# Fitting a Minibinder to a MobA/VirD2-like Nuclease Domain

The site on this target, a MobA/VirD2-like nuclease domain-containing protein from Enterobacterales, mixes aromatic and aliphatic side chains with charged ones across strands, helices and loops. A binder must cover the nonpolar surface without stranding polar groups away from water.

Target sequence: MKGMQKIKRGKSFAGVAQYALKPGAHHKCDPVVIGGNMLGDSALELVAEFDRSKQLRPDVQKPIWHNSLRLPQGESLTNEQWKRIADDYMKRMGFGDTHLRCYVLHDDQAGQHIHIIVVV

Starting 64-residue minibinder: EEEEEEEEEEEAIAEMFKDLVRNLRGGGNKEEVRREAEEAMRKFKGSPELRKQIAALAEVVLSL

In silico complex, binder last:
């Protein structure tokens, strides 16, 4: 079947990364990569990194898992605290070190949140 | 459209995490966080993945 099969409406890594890192007029500051096991810190770099990993195993389907975690309005955490939360969550979900992932911090009017993007 | 059900679930998880953090920091205790997470898992009993996510996030919050 074409694409990711109709089982899940798969998000492309490029689409999710571009969305998560897109500068917005409503953000207090630009989104930033604060953690994960990928080297890139821009959408372009992350997409290139993903594409390179995909070329090594083109026969393996790699669905994208995405989650957001929000803080209550008026609350904030440091980048290191957010990274620890996201790392702990990944461990409890069973995502091992071989699953590429990045955590993108947003700080907007509703408060802080992160996007967690994982290549399964 | 029902195709965006996955996006609705992702938003529900983000809001649930927010509610758990608010509960813990607002003077709630860990037993209340566990109870709230269990109720959320029951609400999503038809989705094993959502229940796993809720359980994992509750443990993350309890470790704060």
């Amino acid at each position: 079947m074409k694409g990711m099969q109709k089982i899940k409406r798969g998000k492309s890594f490029a689409g999710v990364a571009q969305y998560a890192l897109k500068p917005g007029a409503h953000h207090k500051c630009d989104p930033v990569v604060i953690g994960g096991n990928m080297l890139g810190d821009s959408a372009l770099e992350l997409v290139a990194e993903f594409d390179r990993s995909k070329q090594l195993r083109p026969d393996v389907q790699k669905p994208i898992w995405h989650n957001s975690l929000r803080l209550p309005q008026g609350e904030s955490l440091t980048n290191e605290q957010w990274k620890r939360i996201a790392d702990d969550y990944m461990k409890r979900m069973g995502f091992g070190d071989t699953h590429l992932r990045c955590y993108v911090l947003h700080d907007d009017q509703a408060g802080q949140h992160i996007h967690i993007i994982v290549v399964v | 459209e029902e195709e965006e059900e996955e996006e609705e679930e992702e938003e529900a998880i983000a809001e649930m995490f927010k509610d758990l953090v608010r509960n813990l920091r607002g003077g709630g205790n860990k037993e209340e966080v566990r109870r709230e997470a269990e109720e959320a898992m029951r609400k999503f009993k038809g989705s094993p993945e959502l229940r796993k996510q809720i359980a994992a996030l509750a443990e993350v919050v309890l470790s704060l």

All structures and outcomes here are computational predictions, not laboratory measurements. Each candidate is built on, and compared with, the best design so far, called the baseline. Edited residues always belong to the binder, and the partners they touch belong to the target.

## 1. Ala14→Glu and Val21→Leu

In the binder's first helix, Ala14 rests against the target's Ser68 and Arg70, and Val21 against Pro72. Introduced into the binder, these edits give a predicted affinity that is conserved, so the baseline stands.

Glu14 adds a hydrogen bond to Ser68 and a salt bridge to Arg70, while Leu21 still meets Pro72. The new polar bonds may only repay the cost of drawing charged groups out of water.

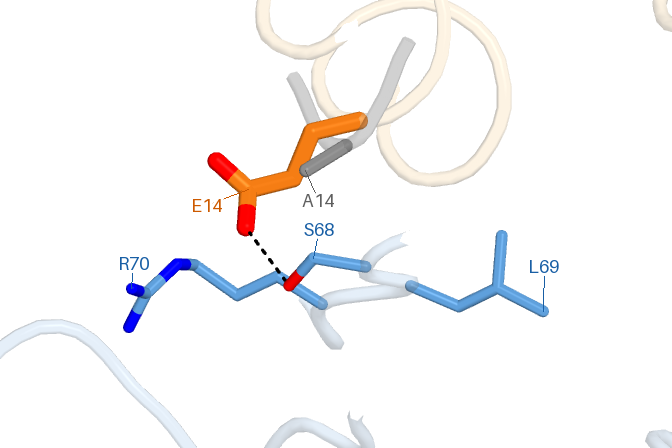
Ala14→Glu beside Ser68, Leu69 and Arg70, with the old side chain gray, the new one orange and target residues blue. These views use one predicted model apiece and draw its polar contacts as dashes; some don't hold up in repeat predictions, and the text doesn't count them.

## 2. Glu1→Asn, Glu3→Phe and Glu15→Asp

In the binder's N-terminal loop, Glu1 has no lasting partner and Glu3 grazes the target's Arg9; helical Glu15 forms a salt bridge with Arg70. If these edits are applied, binding is predicted to go up, and all are carried forward.

Asn1 remains free, Phe3 only brushes Arg9, and Asp15 loses the salt bridge. These contacts do not explain the gain.

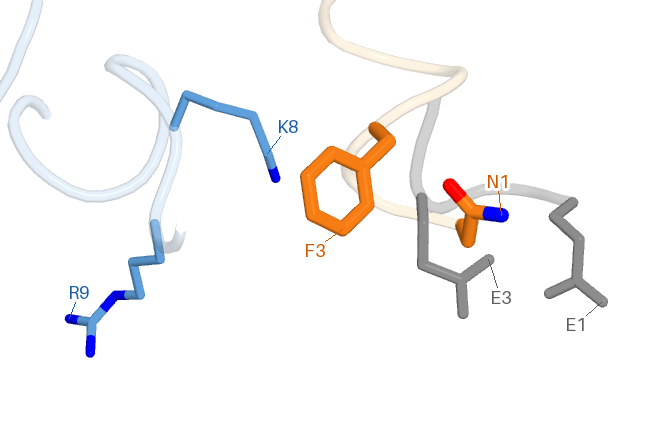
Glu3→Phe and Glu1→Asn with the target's Lys8 and Arg9, the old binder overlaid on the new pose.

## 3. Glu5→Gln and Lys18→Ala

Loop residue Glu5 makes no regular contact. Lys18, in the first helix, lies against the target's Arg70, Leu71 and Pro72 and shares a backbone hydrogen bond with Arg70. With these edits, predicted binding improves, and the candidate becomes the baseline.

Gln5 is unengaged, while Ala18 keeps the backbone bond and the Leu71 contact. The binder's Asp15 now pairs with Arg70. Removing a positive charge beside that arginine may help, although the edits are not tested separately.

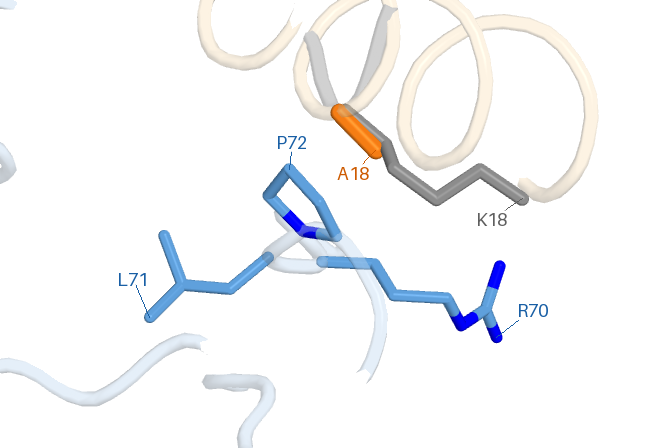
Lys18→Ala beside the target's Arg70, Leu71 and Pro72.

## 4. Glu6→Ser and Gly26→Ile

Both positions lie in loops: Glu6 skims the target's Ile7 and Lys11, and Gly26 has no stable partner. Together, the edits give a predicted affinity that is improved, and both are kept.

Neither new residue holds a contact, but the binder's Phe3 now settles against the target's Trp65 and Val120. The benefit may be indirect, arising from a repositioned N-terminal loop.

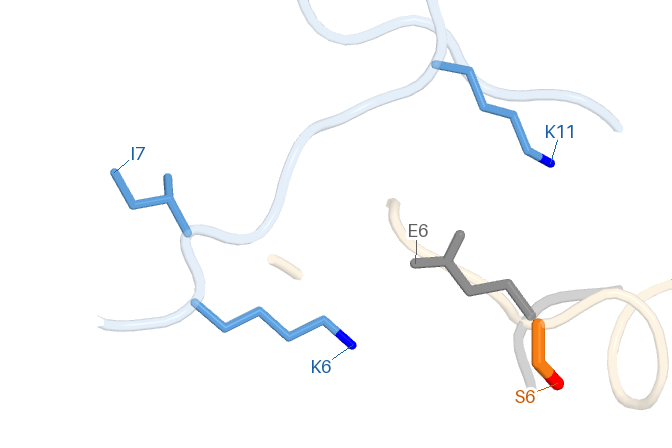
Glu6→Ser with the target's Lys6, Ile7 and Lys11.

## 5. Arg25→His, Gln53→Tyr and Ser63→Gln

Arg25, in the first helix, forms a salt bridge with the target's Glu75. In the third helix, Gln53 lies against Trp65 and Met93 and hydrogen-bonds to Asn67 and Tyr89, while Ser63 grazes Asp88 and Arg92. If these edits are applied, predicted binding goes down sharply, and they are discarded.

His25 offers Glu75 only a hydrogen bond, and Gln63 remains peripheral. Tyr53 bonds to Trp65 but gives up Asn67 and Tyr89. Losing the salt bridge, the glutamine's bonds or both could account for the drop.

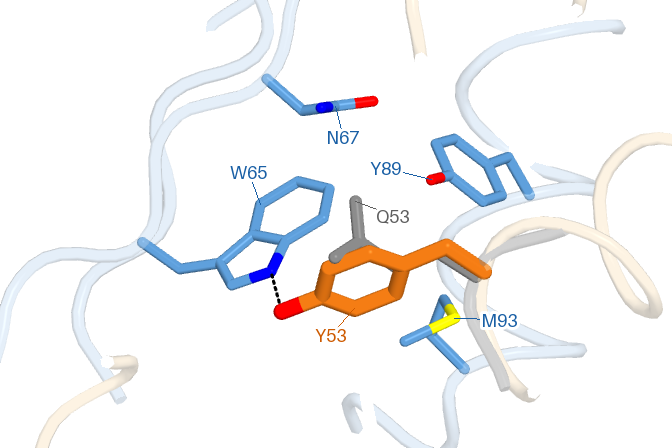
Gln53→Tyr among the target's Trp65, Asn67, Tyr89 and Met93.

## 6. Glu10→Ala, Phe17→Met and Arg22→Asn

Along the first helix, Glu10 pairs with the target's Lys11 and hydrogen-bonds to His66, Phe17 nestles against Leu69, Trp82 and Ile85, and Arg22 touches Pro72. With these edits, modelled binding weakens, so the baseline is unchanged.

Ala10 loses both partners, Met17 no longer reaches Ile85, and Asn22 scarcely meets Pro72. A flexible methionine may fill the hydrophobic patch less well than a ring, but the losses cannot be separated.

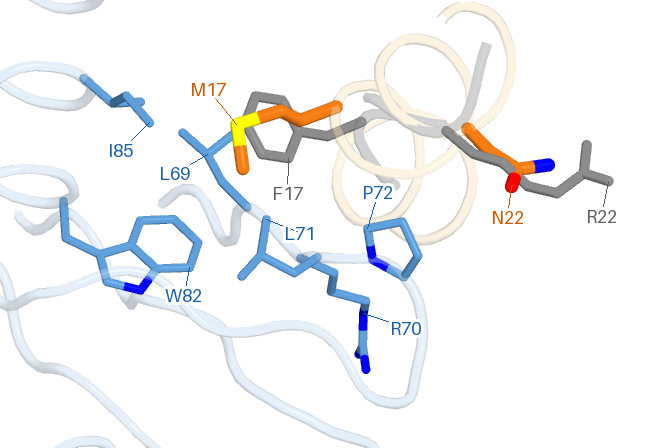
Phe17→Met and Arg22→Asn with the target's Leu69, Arg70, Leu71, Pro72, Trp82 and Ile85.

## 7. Val60→Ile

Val60, in the third helix, sits against the target's helical Ile85, Asp88 and Tyr89. Introduced alone, the edit leaves predicted affinity essentially unchanged and is not adopted.

Ile60 keeps those partners and reaches Arg92, while the binder's Phe17 loses touch with Ile85. The extra carbon seems to redistribute packing without improving it.

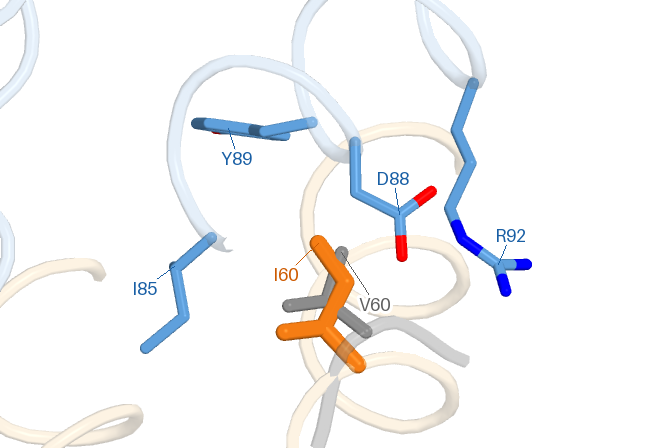
Val60→Ile against the target's Ile85, Asp88, Tyr89 and Arg92.

## 8. Phe17→Ile and Lys52→Val

Phe17 covers the target's Leu69, Trp82 and Ile85, and Lys52, in the third helix, leans on Met93. If these edits are applied, binding is expected to fall steeply, and the baseline remains.

The candidate has no reliably predicted placement, so its contacts cannot be read. Isoleucine may lack the ring's reach, and both β-branched replacements may suit a helix less well, but these are inferences from general chemistry.

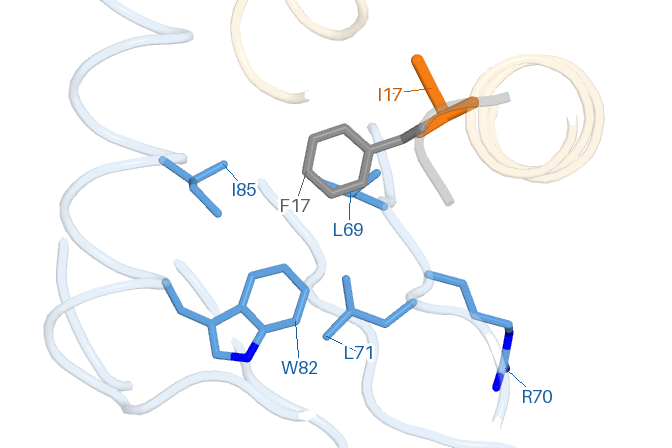
Phe17→Ile with the target's Leu69, Arg70, Leu71, Trp82 and Ile85.

## 9. Glu59→Asp and Ser63→Asp

Late in the third helix, Glu59 lies against the target's Arg92, and Ser63 lightly touches Asp88 and Arg92. With these edits, predicted binding holds steady, and neither is retained.

Both aspartates form salt bridges with Arg92, but Asp63 also approaches the target's Asp88. Repulsion between like charges may cancel the added attraction.

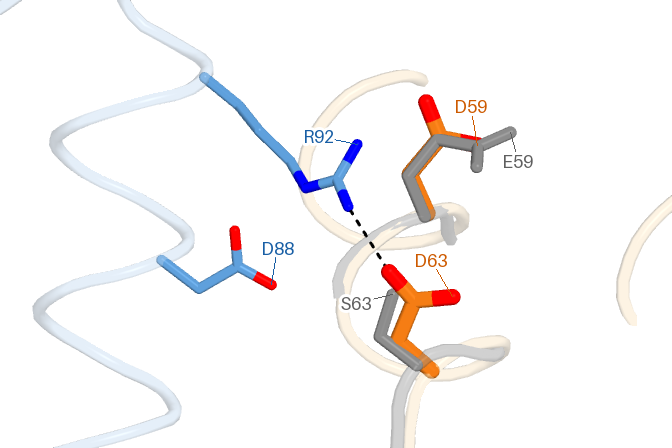
Ser63→Asp and Glu59→Asp near the target's Asp88 and Arg92.

## 10. Glu11→Gln and Arg25→Pro

The first helix makes salt bridges from Glu11 to the target's Arg70 and from Arg25 to Glu75. Introduced together, the edits give a predicted affinity that is severely compromised, and they are dropped.

Neither replacement keeps a partner, and the binder's Asp15 also lets go of Arg70. Lost charge pairing is a plausible cause, perhaps compounded by proline, which lacks the amide hydrogen needed for helical bonding.

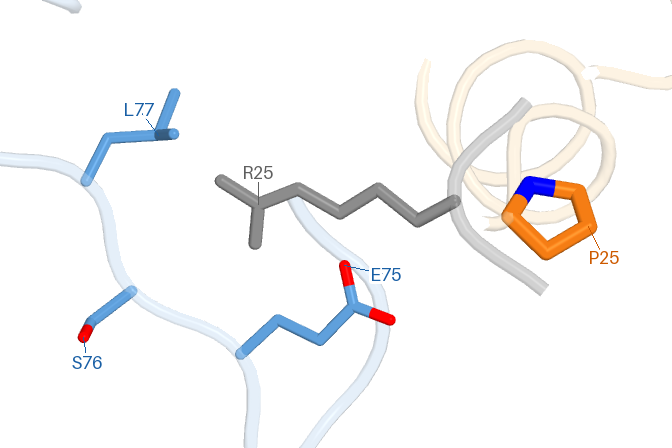
Arg25→Pro beside the target's Glu75, Ser76 and Leu77.

## 11. Glu49→Leu

Glu49, in the third helix, hydrogen-bonds to the target's Trp65 in the starting design but has no lasting contact in the baseline. If this edit is applied, computed binding goes up, giving a new baseline.

Leu49 only brushes Trp65 and Met93. Elsewhere, the binder's Glu4 and Glu10 gain salt bridges to Lys11 and Arg9, respectively. The gain belongs to this edit, possibly because leucine suits those nonpolar neighbors better than an unpaired carboxylate does.

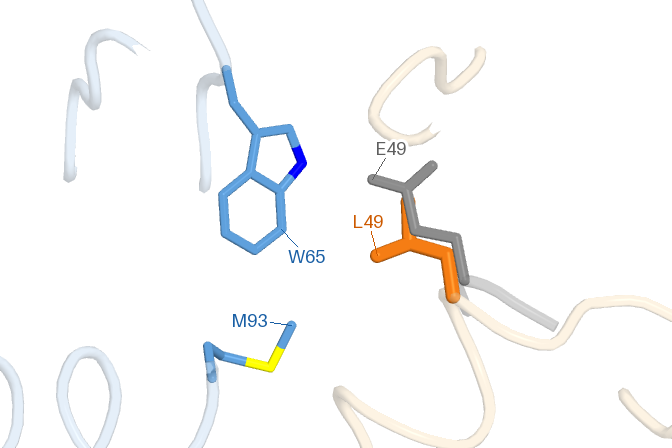
Glu49→Leu near the target's Trp65 and Met93.

## 12. Lys52→Arg

Lys52 rests on the target's Met93 and hydrogen-bonds to its backbone. With arginine here, predicted binding stays level, and lysine is kept.

Arg52 reproduces both interactions, suggesting that either long side chain with a donor at its tip can serve.

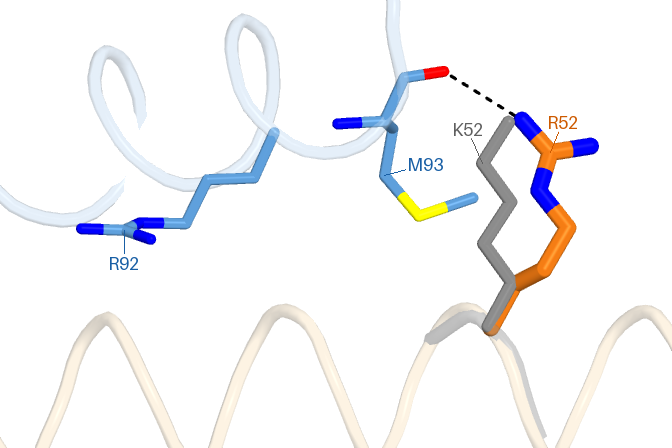
Lys52→Arg beside the target's Arg92 and Met93.

## 13. Glu7→Pro and Arg25→Lys

Glu7, early in the first helix, grazes the target's Lys8 and Arg9, while Arg25 pairs with Glu75. In combination, the edits give a predicted affinity that is conserved, leaving the baseline in place.

Pro7 makes no regular contact, and Lys25 preserves the salt bridge. Set beside the histidine and proline candidates, this suggests that positive charge is what matters at position 25. Proline is probably tolerated at position 7 because a helix's first turn needs no amide hydrogen.

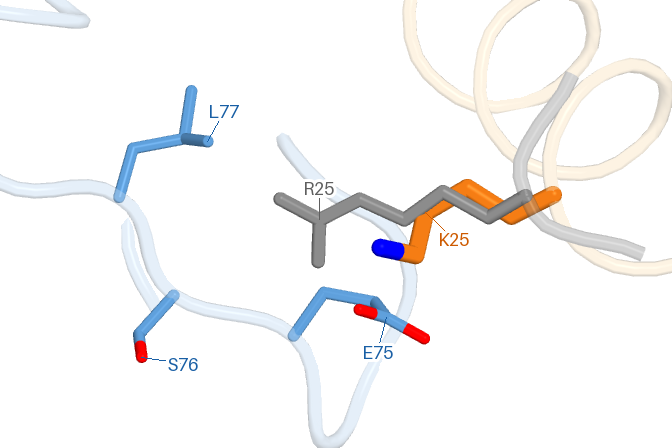
Arg25→Lys beside the target's Glu75, Ser76 and Leu77.

## 14. Gln53→Phe and Val60→Ile

Gln53 hydrogen-bonds to the target's Asn67 and Tyr89 while touching Trp65 and Met93; Val60 meets Ile85, Asp88 and Tyr89. If these edits are applied, predicted binding goes down greatly, and the candidate is set aside.

Phe53 touches all of the glutamine's partners but makes neither hydrogen bond, and Ile60 again reaches Arg92. Because Val60→Ile alone is neutral on an earlier baseline, Phe53 is the likelier cause. Like tyrosine, it may crowd polar groups without satisfying them.

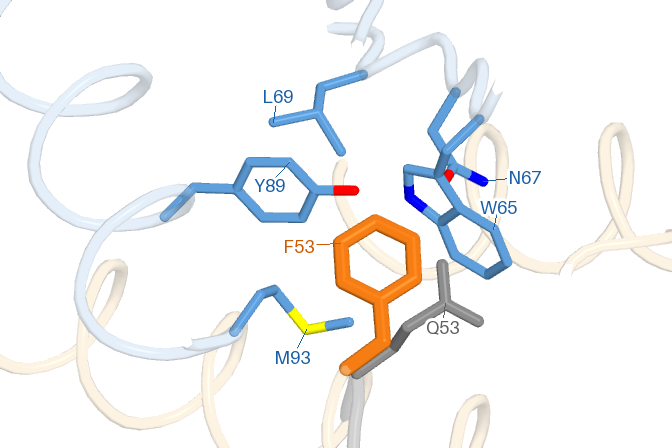
Gln53→Phe among the target's Trp65, Asn67, Leu69, Tyr89 and Met93.

## 15. Phe3→Gly

Phe3, in the N-terminal loop, now lies against the target's Trp65, Phe95 and Val120. With glycine in its place, predicted binding weakens, so phenylalanine stays.

Gly3 holds no contact, and the binder's Asn1 leaves the target's Pro63. This isolated edit suggests that the ring anchors an otherwise flexible loop to a hydrophobic patch.

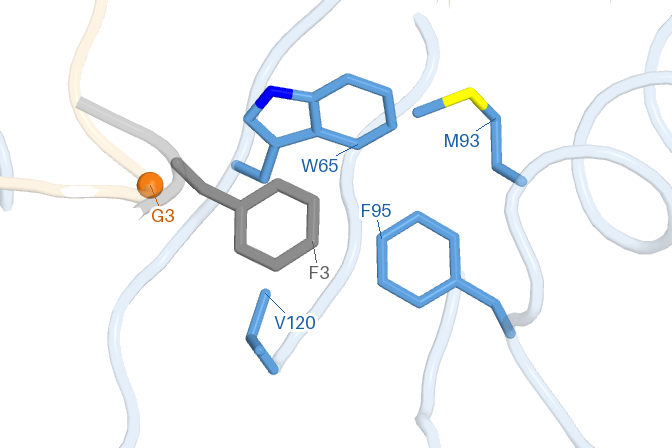
Phe3→Gly with the target's Trp65, Met93, Phe95 and Val120.

## 16. Glu10→Thr and Ala18→Ile

Glu10 pairs with the target's Arg9 and hydrogen-bonds to His66. Ala18 touches Leu71 and Pro72 and shares a backbone bond with Arg70. Introduced into the binder, these edits give much the same predicted affinity and are not carried forward.

Thr10 merely skims His66 and Ser68, while Ile18 lies against Arg70 and Pro72 without the backbone bond. Either these bonds contribute little, or the new packing offsets their loss.

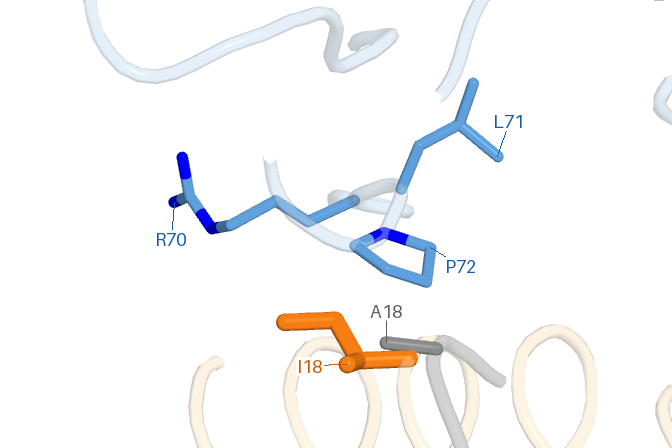
Ala18→Ile beside the target's Arg70, Leu71 and Pro72.

## The resulting design

Candidate 11 is the best overall, with a confidently modelled interface and far stronger predicted binding than the starting design. It carries Glu1→Asn, Glu3→Phe, Glu5→Gln, Glu6→Ser, Glu15→Asp, Lys18→Ala, Gly26→Ile and Glu49→Leu.

Final sequence: NEFEQSEEEEEAIADMFADLVRNLRIGGNKEEVRREAEEAMRKFKGSPLLRKQIAALAEVVLSL

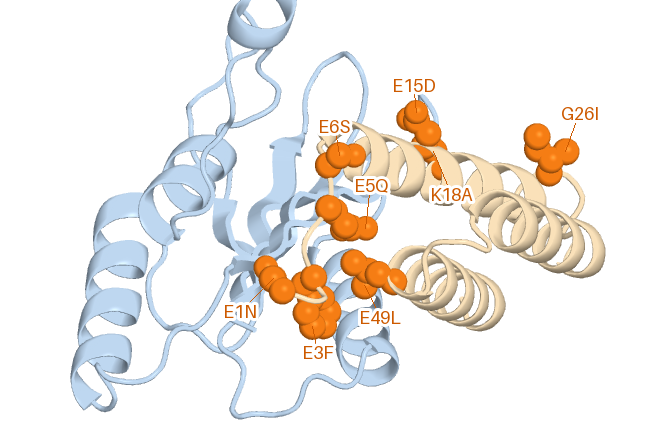
The final complex, with the target pale blue, the binder pale orange and side chains that differ from the start as orange spheres.

## What this target wants from a binder

The predictions favor aromatic rings on two hydrophobic patches: the binder's Phe3 on the target's Trp65, Phe95 and Val120, and Phe17 on Leu69, Trp82 and Ile85. The binder's Ala56, Leu57 and Val60 add nonpolar cover around the target's Tyr89, and leucine is preferred to glutamate at position 49.

The favored polar groups are glutamine at binder position 53 for Asn67 and Tyr89, arginine or lysine at 25 for Glu75, and lysine or arginine at 52 for the Met93 backbone. Acids at 11 and 15 pair with Arg70, where alanine or isoleucine is tolerated nearby at 18.

The predictions argue against glycine at position 3 and, less certainly because other edits accompany them, against aromatics at 53, methionine or isoleucine at 17, and loss of charge at 25. Extra salt bridges from positions 14, 59 and 63 bring no predicted gain in the combinations tried.